User: Which surface of the target does this binder cover?

Advisor: The target is a bacterial NUDIX hydrolase, and the 73-residue helical minibinder covers a largely hydrophobic patch of strands edged by polar loops. The structures are predictions, and every statement about binding rests on computed assessments of their interfaces, not on measurement.

User: Here is the target: MVNLRIRVGAVCRQDDDLLLVEHEKDGRRYFLLPGGGMRQGEPAEEAVVREVYEETSIRVRTKRLISVCESLAPDQERHIVHFLYETEYVCGEPGVSQDPRVRRSLFTPISSLDRIELRPPVQHWLRERLLDGFSKDLEHLGALWV

And the starting binder: QTIREYFEEIAKEASSLSAEDQSKALAMFAQAIVNLQDRAQNEPDVTDEELEKAFQEDAKKVFQFIEEAKAAQ

How do they meet?

Advisor: The binder's first helix lies against target L4, V68, E70, H79 and V81, with a salt bridge from binder R4 to E70. Its second helix covers target I6, M38, L65 and F83 and reaches the loop around Q40. Each variant is compared with the reference, the best design so far.

User: What happens with F7Q in helix 1 and L36M in helix 2?

Advisor: This variant is predicted to bind far more weakly and has no reliable pose. Binder F7 rests against target V68 and V81, while L36 has no stable contact. Replacing an aromatic ring with a polar amide is the likelier cause, though the swaps aren't separated.

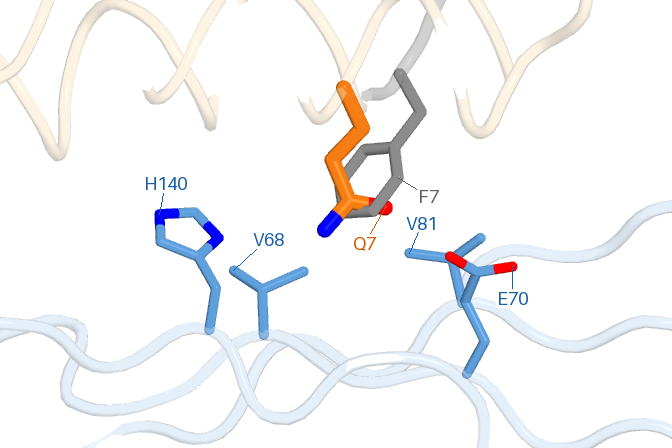
F7Q near target V68, E70, V81 and H140, with the old side chain gray, the new one orange and target residues blue. Dashes in these pictures mark polar contacts in a single prediction; the text follows the consensus of the predictions, so the two can differ.

User: And F7R with A30R and Q31I?

Advisor: Predicted binding is much weaker, again without a trustworthy pose. Binder A30 normally nestles against target I6, M38 and F83, and Q31 hydrogen-bonds to the backbone of G41 and E42. Long, charged arginines probably suit neither hydrophobic site, at 7 or 30, but any of the swaps could contribute.

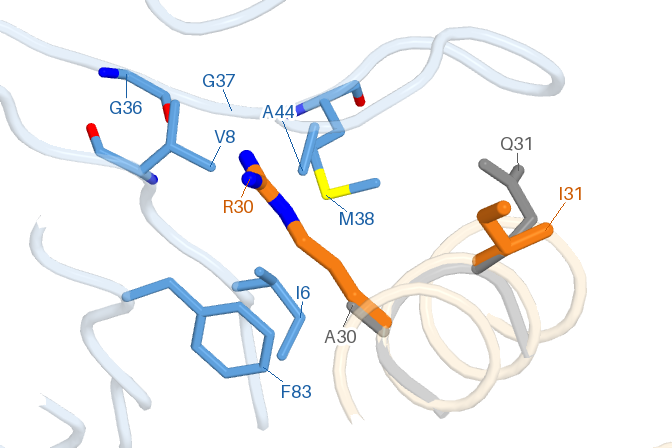
Q31I and A30R, laid onto the earlier design's pose, near target I6, M38, A44 and F83.

User: What about S23R, in helix 2?

Advisor: It is predicted to bind more tightly and becomes the reference. The serine touches only target L65; arginine also lies along R64 and hydrogen-bonds to the L65 backbone, while binder A19 gains contact with D137. These additions apparently outweigh having two positive charges close together.

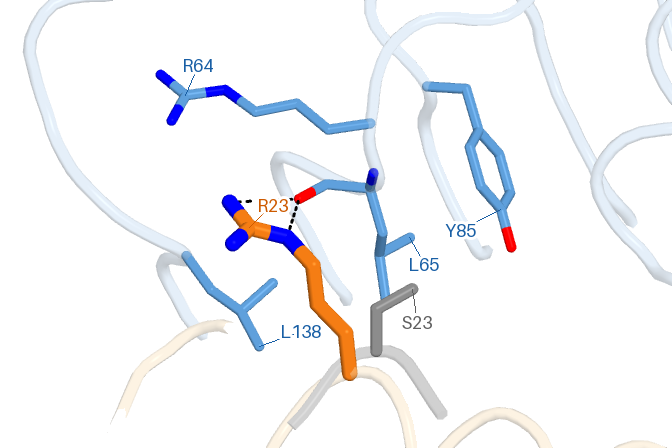
S23R beside target R64, L65, Y85 and L138.

User: How do A27S and D38Y fare?

Advisor: Predicted binding is about the same, so neither is kept. Serine gives up alanine's faint contact with target F83, and tyrosine leans on Q40 as aspartate does. Binder Q37 also loses its hydrogen bond to the target's L4 backbone.

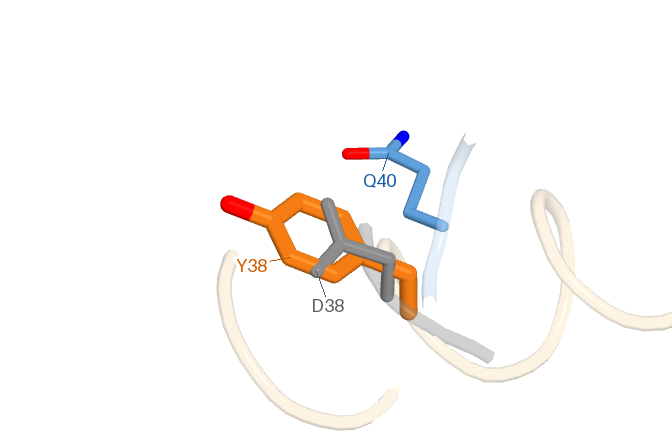
D38Y beside target Q40.

User: Suppose A27L and A30L come with E52K, in helix 3?

Advisor: That variant is predicted to bind far more weakly, with no dependable placement. Both alanines face target F83, and E52 touches target M1. Leucine may be too bulky where the helix approaches closely, although the charge reversal can't be ruled out.

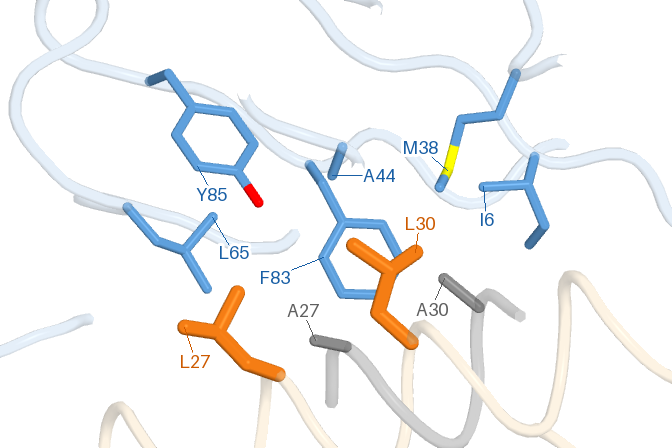
A30L and A27L among target I6, M38, L65, F83 and Y85.

User: And D38N alone?

Advisor: The prediction is weaker binding, so aspartate stays. Asparagine keeps the contact with target Q40 and even adds a hydrogen bond to it, so the contacts don't explain the decline.

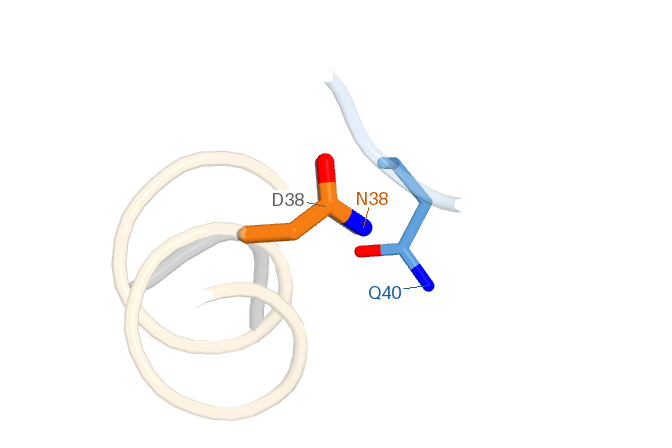
D38N beside target Q40.

User: What do F29W, I33V and Q41E do in helix 2?

Advisor: Together they are predicted to bind more tightly, and all enter the reference. Phenylalanine only grazes target I6, whereas tryptophan spreads across L4, I6, V81 and F83. The smaller V33 keeps I6 but releases L4, and position 41 has no lasting contact either way. Binder L26 loses target L65, and A30 loses I6. The larger ring plausibly fills the hydrophobic patch better, but this variant can't apportion credit.

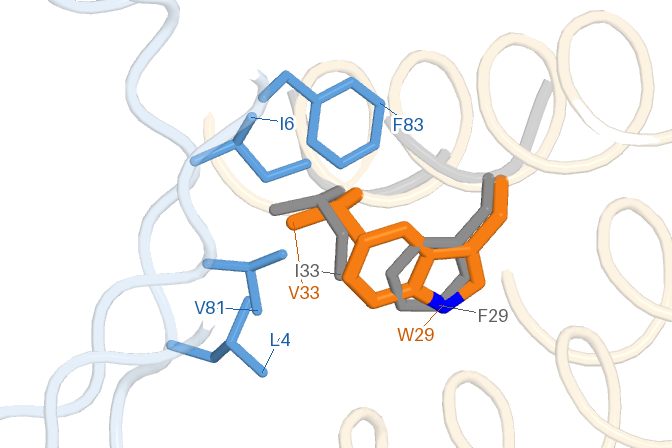
F29W and I33V against target L4, I6, V81 and F83.

User: What about Q31A with Q37R?

Advisor: This pair is predicted to bind much more weakly. Alanine loses the hydrogen bond to the target's E42 backbone, and binder A30 parts from M38. Arginine preserves the bond to the L4 backbone but brings positive charge against target R5. Repulsion, the lost contacts or both could be responsible.

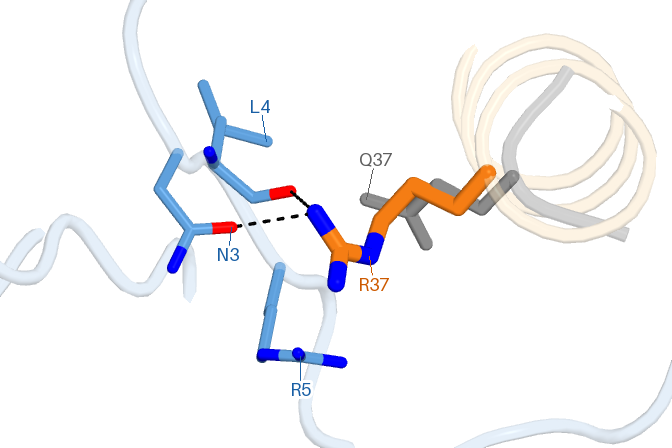
Q37R near target N3, L4 and R5.

User: And N35T, on the same helix?

Advisor: Tighter binding is predicted, and the swap is carried forward. Asparagine only brushes target Q40, while T35 hydrogen-bonds to it through both backbone and side chain. The short hydroxyl-bearing residue seems well placed for this polar loop.

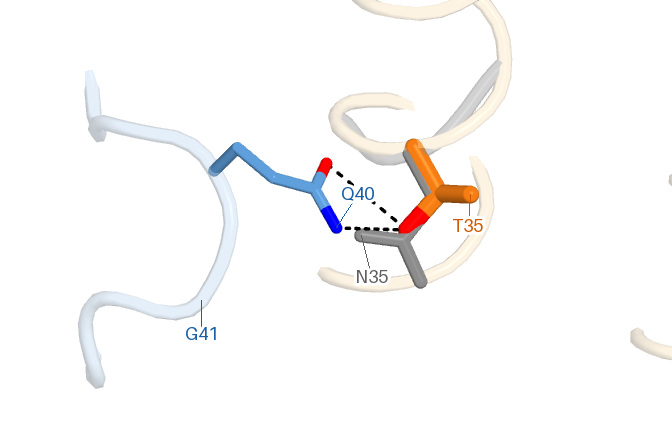
N35T beside target Q40 and G41.

User: How about A11I, in helix 1, with Q37N?

Advisor: The variant is predicted to bind more tightly and becomes the reference. Isoleucine turns a glancing contact with target H140 into proper packing. N37 keeps the bond to the L4 backbone and trades target V2 for R5, without bringing a positive charge. Binder E41 now forms a salt bridge with R5, A30 regains I6, and L36 leaves V2. Either swap could be driving the gain.

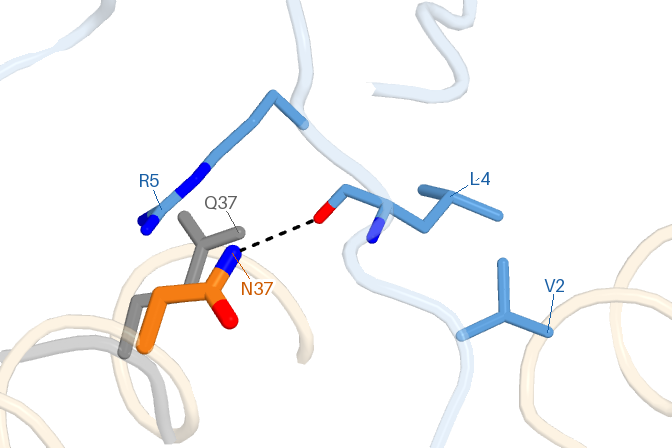
Q37N near target V2, L4 and R5.

User: What does W29M do?

Advisor: By prediction, it binds far more weakly. Methionine holds none of tryptophan's contacts with target L4, I6, V81 and F83, and binder F7 shifts from V68 and E70 to F83. Since this is a lone swap, it suggests that the broad ring anchors the interface and that hydrophobicity alone is insufficient.

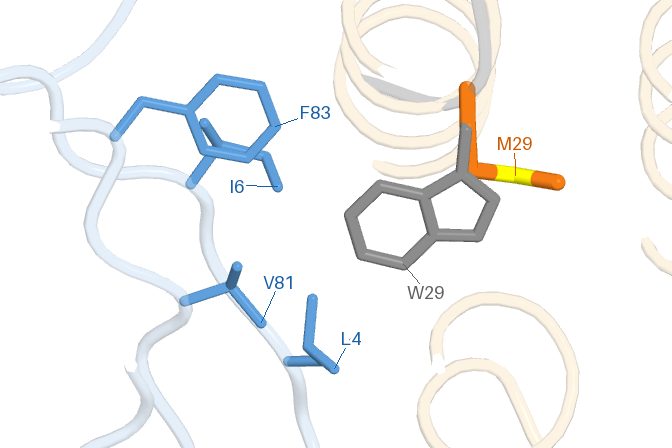
W29M with target L4, I6, V81 and F83.

User: And E52D, in helix 3?

Advisor: Predicted binding is essentially unchanged. Neither acid holds a contact with the target in this design, and E52 stays.

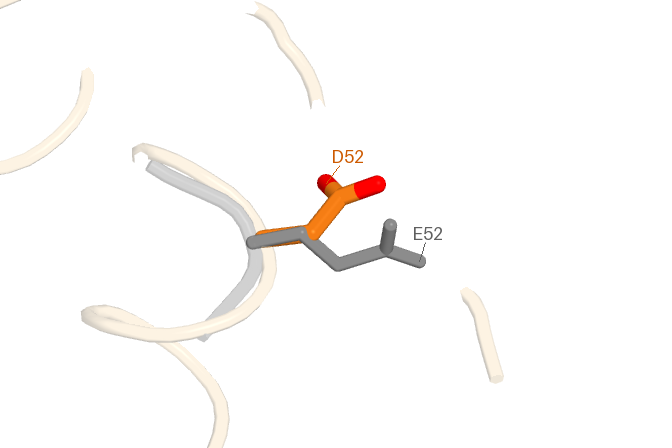
E52D, with no target residue close enough to draw.

User: What of A19Q, Q31I and D38N together?

Advisor: They are predicted to bind more weakly and are dropped. Q19 keeps target D137 and adds a hydrogen bond to the L138 backbone, while N38 stays against Q40. I31 cannot hydrogen-bond to the E42 backbone and only skims M38. No single swap can be blamed.

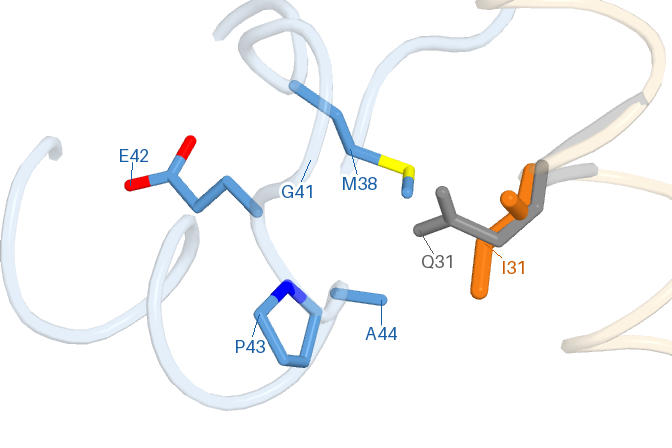
Q31I near target M38, G41, E42, P43 and A44.

User: And D38N paired with K61G, in helix 3?

Advisor: The pair is predicted to bind about as tightly as the reference, which stands. N38 still meets target Q40, and position 61 makes no stable contact before or after. The earlier cost of D38N may therefore depend on the surrounding sequence.

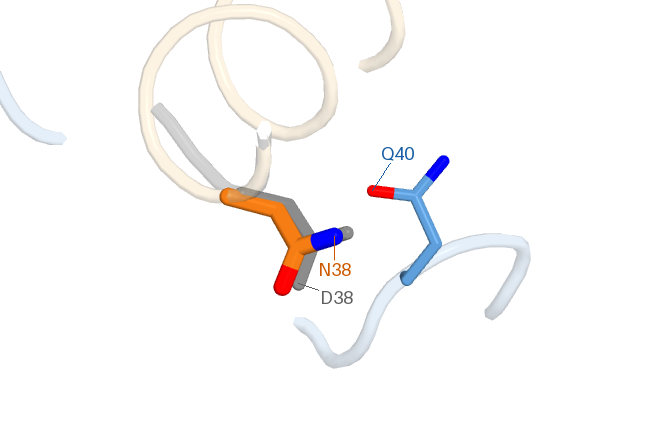
D38N next to target Q40.

User: What about K53R, also in helix 3?

Advisor: No real change in binding is predicted. Both side chains are positive and neither engages the target, so lysine remains.

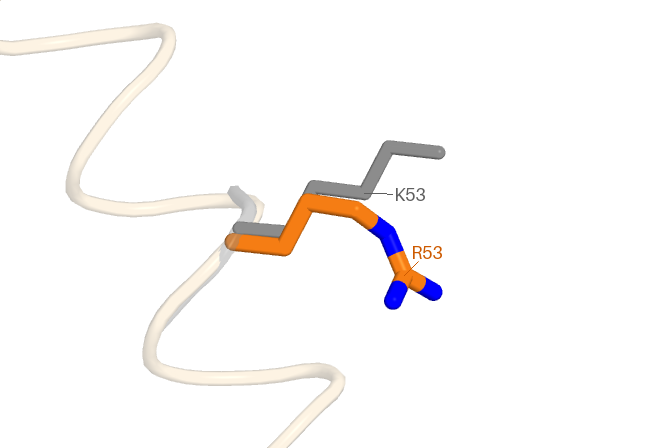
K53R, with no target residue near enough to show.

User: How does Q31N fare?

Advisor: Predicted binding holds level, and Q31 stays. The shorter amide loses the hydrogen bond to the target's E42 backbone and only brushes M38 and E42. That bond thus looks dispensable, so its loss alone is unlikely to explain the weaker predictions for variants carrying Q31A or Q31I.

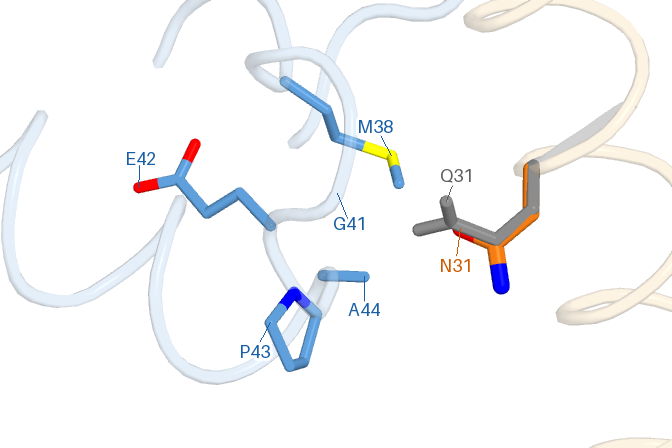
Q31N near target M38, G41, E42, P43 and A44.

User: And A14G, in helix 1?

Advisor: It is predicted to bind much as the reference does and isn't kept. Glycine generally makes helices less stable, but neither residue has a persistent target contact here.

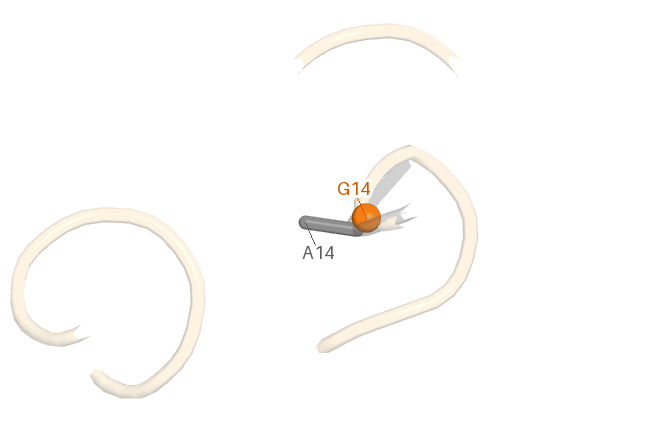
A14G, with no target residue within drawing range.

User: What does D38S do?

Advisor: Predicted binding is about equal, leaving D38 in place. Serine stays against target Q40 and gains a hydrogen bond to it, but binder T35 loses one, so the two may offset each other. Binder I3 and L36 also pick up target V2.

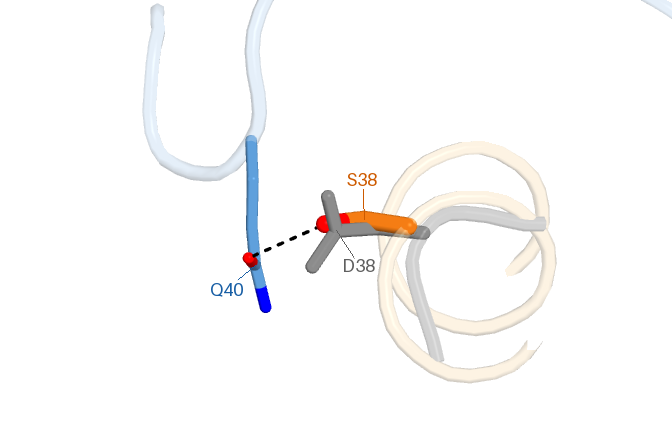
D38S beside target Q40.

User: Which design is best overall?

Advisor: The one carrying A11I, S23R, F29W, I33V, N35T, Q37N and Q41E. It has a confidently modelled interface and is predicted to bind far more tightly than the start.

Its sequence is: QTIREYFEEIIKEASSLSAEDQRKALAMWAQAVVTLNDRAENEPDVTDEELEKAFQEDAKKVFQFIEEAKAAQ

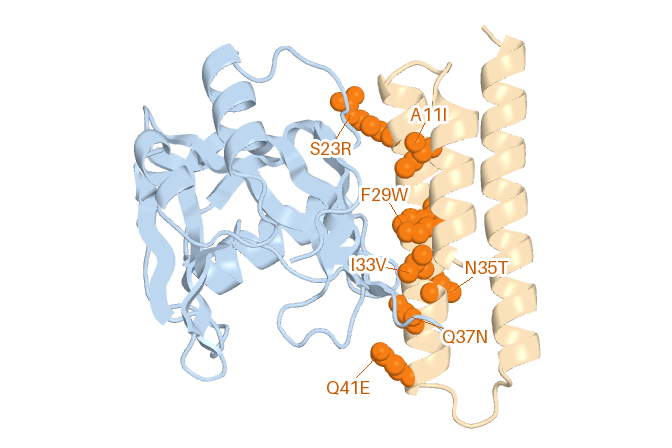
The final complex, with the target pale blue, the binder pale orange and side chains that differ from the start as orange spheres.

User: So what does this target want from a binder?

Advisor: The predictions favor a hydrophobic center, with a broad aromatic at binder position 29 covering target L4, I6, V81 and F83. Around it, they favor keeping F7 against target V68 and V81 and a small A30 against I6 and F83, though those positions change only alongside others.

At the rim, they favor arginine at 23, reaching the target's L65 backbone, and threonine at 35, bonding to Q40. The best design also has I11 against target H140, a neutral amide at 37 bonding to the L4 backbone, and salt bridges from binder R4 to target E70 and binder E41 to target R5, none tested alone. Position 38 tolerates several side chains without gaining from them, and swaps at 14, 52 and 53 alone make little difference.

The predictions argue against methionine at 29 and, less certainly, against polar or charged residues at 7, bulk at 30, and positive charge at 37 beside target R5.